# Side-chain variants of a nanobody against a DUF4242 domain-containing protein

The starting design is a 121-residue nanobody (VHH), modelled against the loops and neighbouring helices of a DUF4242 domain-containing protein from Pseudomonadota.

Target sequence: MPKFIIQRDIPEIGSADDAALSAAAAKSNEVLSAMQAEQKDINWEHSYVAGDQTFCVYSCASEDLIHEHSERSGFPASTISEVKNHIDPSTANS

Starting design: QWQLVESGGGLVQAGGSLRLSCTASGFTYGVIIMGWYRQTAGNEREWVALIMLTGIPLYADSVKGRFTISRDNAKNTVYLQMNSLKPEDTAVYYCTAIEWSVRRRYRKRYWGQGTPVTVSS

Structure prediction before any mutation:
Amino acid sequence: MPKFIIQRDIPEIGSADDAALSAAAAKSNEVLSAMQAEQKDINWEHSYVAGDQTFCVYSCASEDLIHEHSERSGFPASTISEVKNHIDPSTANS
Amino acid sequence: QWQLVESGGGLVQAGGSLRLSCTASGFTYGVIIMGWYRQTAGNEREWVALIMLTGIPLYADSVKGRFTISRDNAKNTVYLQMNSLKPEDTAVYYCTAIEWSVRRRYRKRYWGQGTPVTVSS
Repeated sequence: MPKFIIQRDIPEIGSADDAALSAAAAKSNEVLSAMQAEQKDINWEHSYVAGDQTFCVYSCASEDLIHEHSERSGFPASTISEVKNHIDPSTANS
Repeated sequence: QWQLVESGGGLVQAGGSLRLSCTASGFTYGVIIMGWYRQTAGNEREWVALIMLTGIPLYADSVKGRFTISRDNAKNTVYLQMNSLKPEDTAVYYCTAIEWSVRRRYRKRYWGQGTPVTVSS
């Protein structure tokens, strides 16, 4: 399953309180559940929330599903990057 | 041609209320975020409140609990209800909008002309 990192440019999102973050997550889950009921293979793993942007990690069959999720949810998808490799400190030992 | 039409504002005594509105029209793509920043002389614009197309609001700490932002998507209009106003809320309030197209990777930020608000003690 391909993995993608989606950068979402949302001004001031890093100052969102818990209620706003919870509402955002609930909206995303609502859309994802609807897409999954339509037999679309898309899963949200987690997101990092920075000052004016988020970085969301998704596993899904194609980039088109990320565009559909963005359109249905109303969250922007500023940059979509397909994950090609993963490295960490232990990679130096191979 | 795009427009941000602002209304509301004026002079009010401390403790009072005002309601600002801003209507977006003439944009090519969807306007996904709207809201207000404010500015006093000699300072940078300060974030006040933003609201996403989803209706999810974001508030600066200084206005949380006193200001309420809302959005009518059918009219592309946002409203800022400002209650319990303080003299430090005195500023020019600028409507802002972010036009966005997911598939075109297009984003542009727009500013209104500004609405003066004066809160007297």

Numbering is sequential along each chain and follows no antibody scheme. All structures and outcomes are computational predictions about the interface, not measurements.

The binder's CDR2 lays Leu50, Met52, Ile56 and Leu58 across a largely nonpolar target surface that includes Ile10, Pro11, Ile13, Phe75 and several alanines. Its CDR1 touches target Ile10 and Pro76, while its CDR3 covers Pro76 and Ala77 and forms salt bridges with Asp9, Glu63 and Glu71. From the framework, Tyr37 and Trp47 meet target Glu12, and Lys64 pairs with target Asp17.

## I56Y

With I56Y on the binder, predicted affinity falls sharply relative to the starting design. Ile56 in CDR2 rests against target Phe75 and the helical residues Ala20, Ala23 and Ala24. The tyrosine candidate cannot be placed reliably, so its contacts are unknown, but a long ring with a polar tip may fit this nonpolar patch poorly.

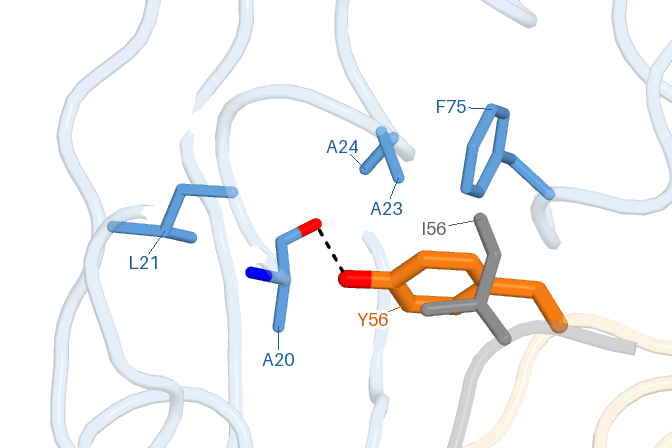
I56Y near target Ala20, Ala23, Ala24 and Phe75, with the old side chain in gray, the new one in orange and target residues in blue. Each close-up shows one of several predicted models, with close polar atoms joined by dashes; the discussion ignores those that don't recur across predictions.

## I32M and I33W

In this binder, I32M with I33W greatly reduces predicted binding. The two CDR1 isoleucines lie against target Pro76 and Ile10, respectively, and their replacement leaves no dependable model of the complex. The longer or bulkier side chains may crowd the target loops, though neither mutation can be blamed individually.

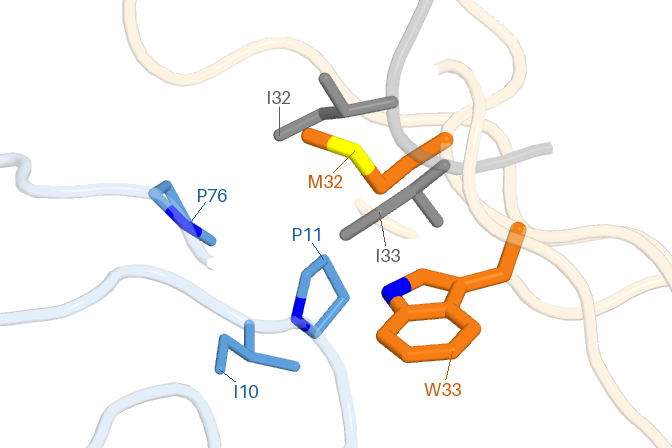
I32M and I33W beside target Ile10, Pro11 and Pro76.

## I56W and R105H

The next candidate carries I56W and R105H, and its computed affinity worsens. Binder Trp56 keeps the isoleucine's partners, reaches target Ile13 and hydrogen-bonds to the Ala20 backbone. In CDR3, His105 gives up the salt bridge to target Glu63.

Other contacts rearrange: binder Ile33 loses target Ile10, binder Leu58 trades target Ile13 for Glu12, and binder Val102 gains target Ala77. Either disturbed packing or the lost charge pair could account for the decline.

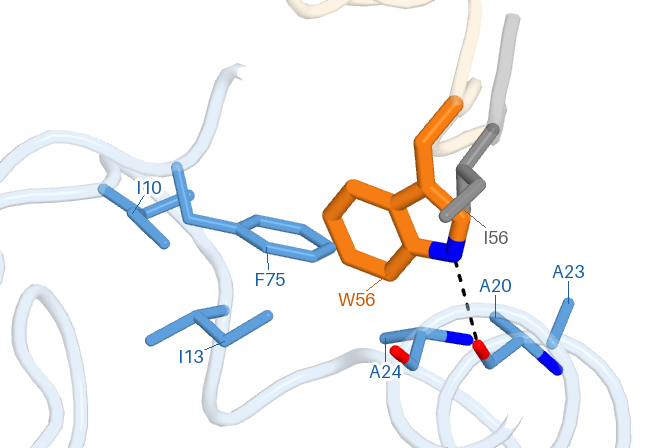
I56W among target Ile13, Ala20, Ala23, Ala24 and Phe75.

## I33M and L58N

The variant with I33M and L58N loses much of its predicted affinity. Binder Ile33 originally touches target Ile10, and binder Leu58 covers target Ile13 and Ala16. No trustworthy pose emerges for the candidate. A polar amide plausibly suits that nonpolar surface less well than leucine, but its effect cannot be separated from the methionine's.

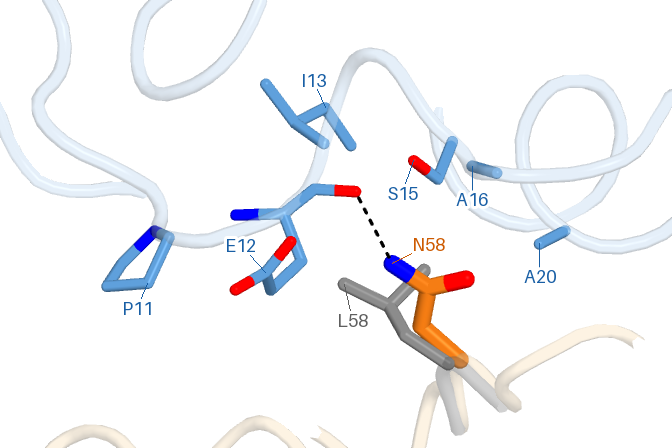
L58N facing target Glu12, Ile13 and Ala16.

## T54A

In a word, the prediction for T54A is better. Thr54 in CDR2 only grazes target Lys27 and Ser73, whereas alanine settles against target Phe75. A smaller side chain without a hydroxyl may let the loop approach the ring more comfortably. This candidate replaces the start as the working design.

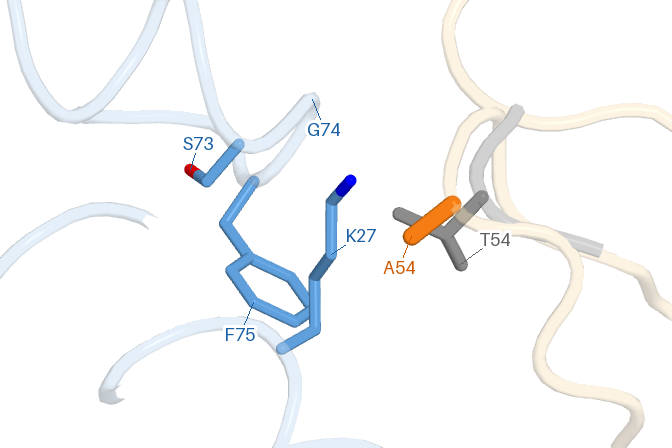
T54A beside target Lys27, Ser73, Gly74 and Phe75.

## A54H and I56H

With A54H and I56H, modelled affinity drops far below that of the working design. Neither histidine holds a steady contact, so both positions lose target Phe75 and position 56 also leaves the helical alanines. The binder shifts, and its Leu58 parts from target Ala16. Two polar rings appear ill suited to this patch, although their separate effects are unresolved.

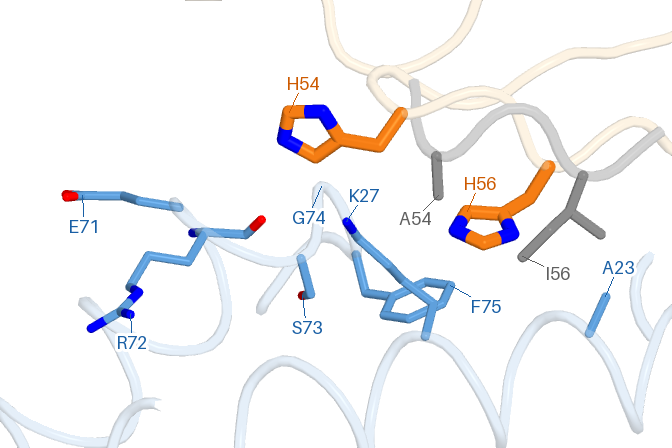
A54H and I56H with target Ala23, Lys27, Ser73 and Phe75.

## M52Y

M52Y is predicted to weaken binding severely. Met52 in CDR2 contacts target Ile10 and Phe75, and with tyrosine the binder's placement becomes uncertain. Flexible methionine can probably adapt to the space between these residues in a way that a rigid phenol cannot.

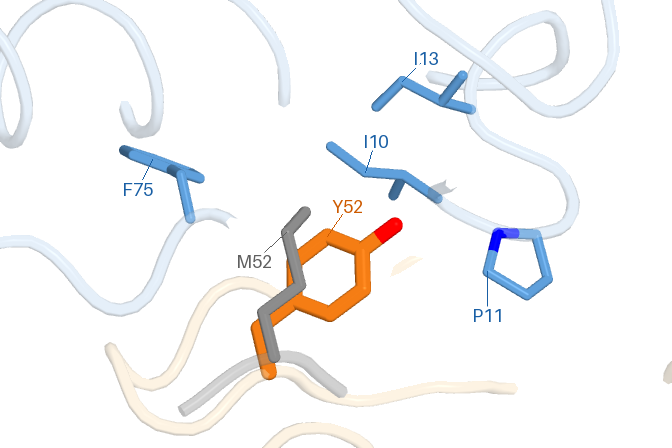
M52Y near target Ile10, Pro11, Ile13 and Phe75.

## A54E

For A54E, expected affinity for the target worsens. Binder Glu54 touches target Phe75 just as alanine does, so the contacts alone do not explain the loss. Holding a carboxylate against a nonpolar ring may carry a desolvation cost. The working design keeps Ala54.

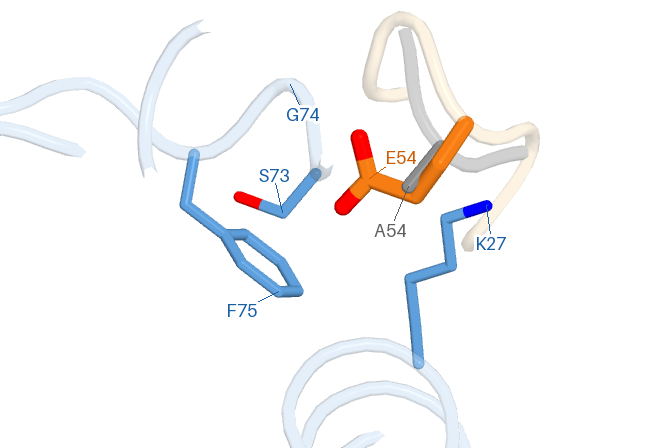
A54E alongside target Lys27, Ser73, Gly74 and Phe75.

## G30R and L58F

The variant with G30R and L58F gains substantially in predicted affinity. In CDR1, Gly30 has no lasting contact, whereas Arg30 hydrogen-bonds to the backbone of target Glu71. In CDR2, Phe58 lies against target Glu12 and Ala16, where leucine meets Ile13 and Ala16, and binder Tyr37 now also packs against Glu12.

The added hydrogen bond and the broader ring may both help, but this pair does not apportion the gain. Both mutations join T54A in the working design.

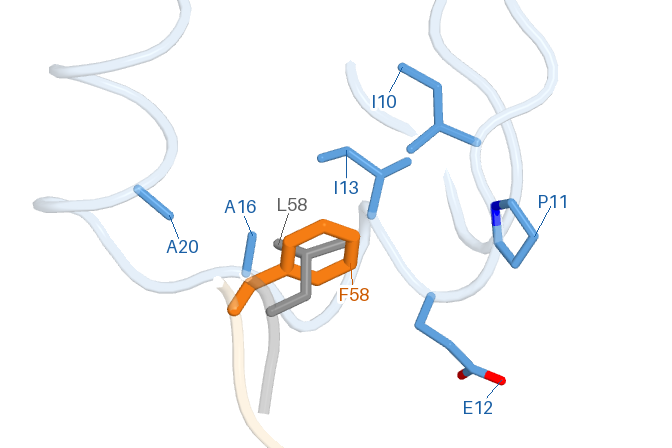
L58F near target Glu12, Ile13 and Ala16.

## F58A

Put briefly, F58A is far worse in the predictions. Alanine removes the binder ring that covers target Glu12 and Ala16, and no reliable pose remains. A methyl group is presumably too short to reach across this loop.

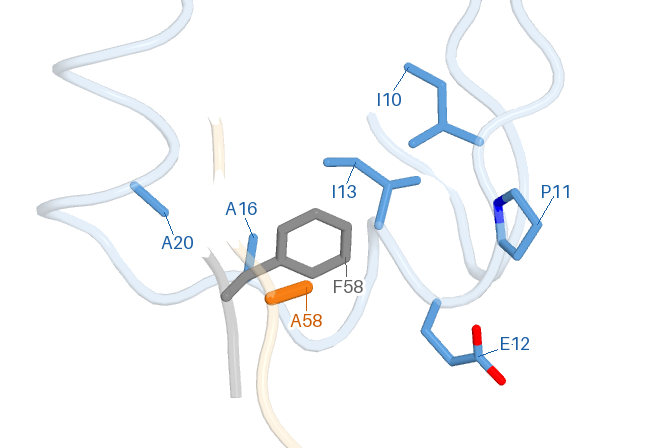
F58A opposite target Glu12, Ile13 and Ala16.

## F58I

With F58I on the binder, computed affinity decreases relative to the working design. Isoleucine touches target Glu12, Ile13 and Ala16, and binder Ala54 regains contact with target Phe75. However, binder Tyr37 loses both its hydrogen bond and its packing with target Glu12. The ring may therefore support its framework neighbour as well as supplying nonpolar surface. Phe58 stays.

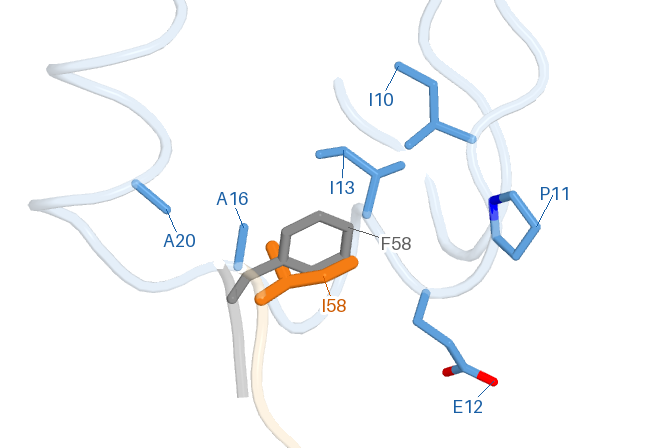
F58I beside target Glu12, Ile13 and Ala16.

## R107I

In this binder, R107I leaves predicted binding about the same. Arg107 in CDR3 lies against target Asp9 and forms a salt bridge with it, while isoleucine merely brushes target Asp9, Pro76 and Ser78. The charge pair seems to add little, perhaps because water competes for both partners. The mutation is not carried forward.

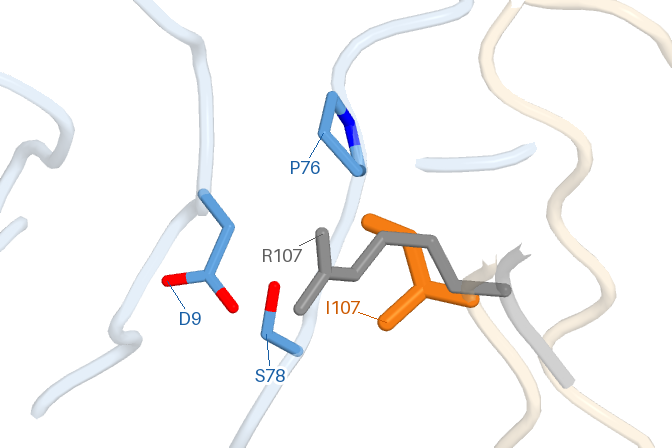
R107I near target Asp9, Pro76 and Ser78.

## W100Y

Next is W100Y, for which modelled affinity improves. Trp100 in CDR3 rests on target Pro76 and Ala77. Tyrosine keeps the proline contact and adds a hydrogen bond to the Ala77 backbone. Nearby, binder Val102 gains contact with target Ser70, and binder Arg103 pairs with target Asp64 and packs against Glu71. The smaller ring may let CDR3 seat more closely. W100Y enters the working design.

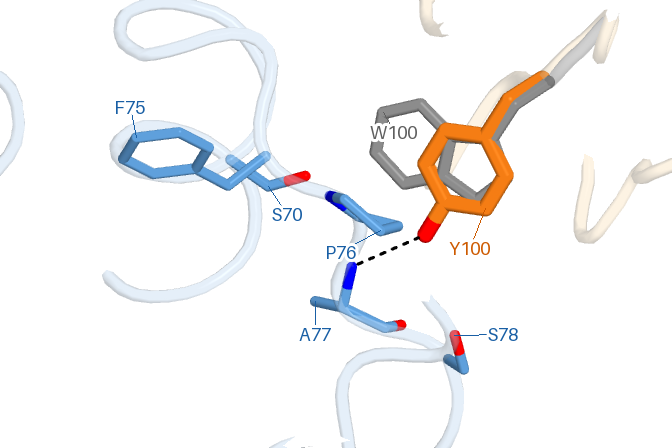
W100Y with target Ser70, Pro76 and Ala77.

## Y100F

The Y100F variant roughly keeps its predicted affinity. Phenylalanine contacts target Pro76 and Ala77 without the tyrosine's hydrogen bond, and binder Arg107 loses the hydrogen bond it now makes to the target Asp9 backbone. Tyrosine's advantage over tryptophan thus probably owes more to ring size and shape than to the hydroxyl. Tyr100 is retained.

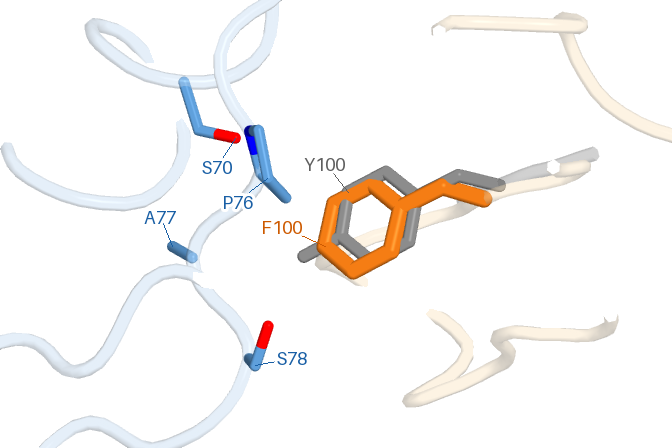
Y100F beside target Ser70, Pro76, Ala77 and Ser78.

## Y100L

The computed verdict on Y100L is much worse. Leucine still touches target Pro76 but lacks the bond to Ala77. Binder Val102 and Arg103 also stop packing against target Glu71, and binder Arg107 loses its bond to the target Asp9 backbone. Since phenylalanine sheds the same hydrogen bonds at little cost, the likelier cause is loss of the flat ring and the neighbouring packing it may support.

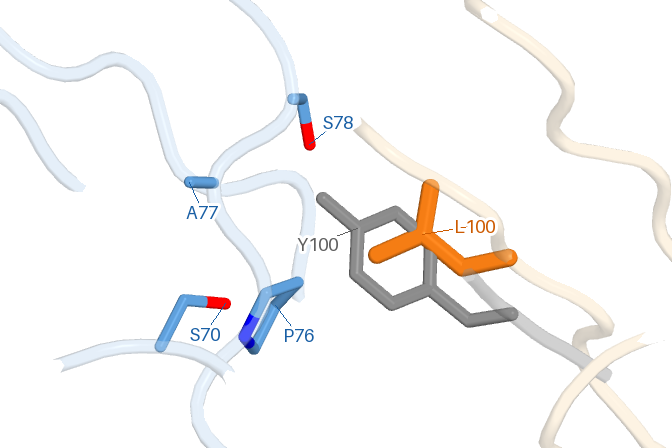
Y100L facing target Ser70, Pro76, Ala77 and Ser78.

## R107S

With R107S, expected affinity approximately matches that of the working design. Binder Arg107 touches target Asp9 and hydrogen-bonds to its backbone, whereas serine makes no persistent contact. As with isoleucine, the interaction appears dispensable. The working design is unchanged.

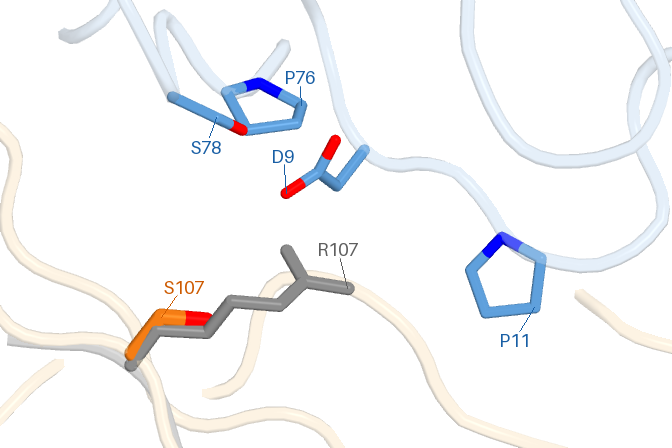
R107S near target Asp9, Pro11, Pro76 and Ser78.

## G30R, T54A, L58F and W100Y together

The highest-ranked design carries G30R, T54A, L58F and W100Y. It is predicted to bind far better than the start, and its interface is modelled with confidence.

Final design: QWQLVESGGGLVQAGGSLRLSCTASGFTYRVIIMGWYRQTAGNEREWVALIMLAGIPFYADSVKGRFTISRDNAKNTVYLQMNSLKPEDTAVYYCTAIEYSVRRRYRKRYWGQGTPVTVSS

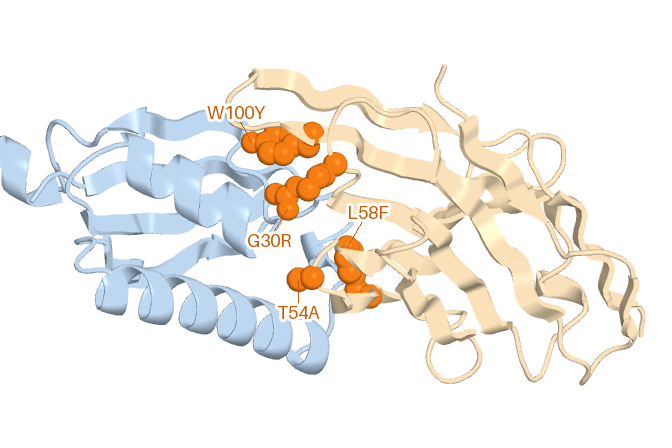
The whole final complex, with the target in pale blue, the binder in pale orange and side chains that differ from the start as orange spheres.

The predictions favor a single aromatic ring at two binder positions. At 58, phenylalanine covers target Glu12, Ile13 and Ala16 in the final model and outperforms isoleucine and especially alanine. At 100, tyrosine or phenylalanine suits target Pro76 better than tryptophan and far better than leucine.

Around target Phe75 and the alanine-rich helix, they favor modestly sized nonpolar side chains on the binder: Met52, Ile56 and a small Ala54, which finally rests against target Lys27. The preferred design also keeps its Ile32 and Ile33, its framework contacts with target Glu12 and Asp17, and its Arg30 and Arg103 near target Glu71, although none of these is tested alone. Binder position 107 tolerates both isoleucine and serine.

The binder changes to avoid, by these predictions, are tyrosine at 52 or 56, glutamate at 54, histidines at 54 and 56 together, and loss of the ring at 58 or 100.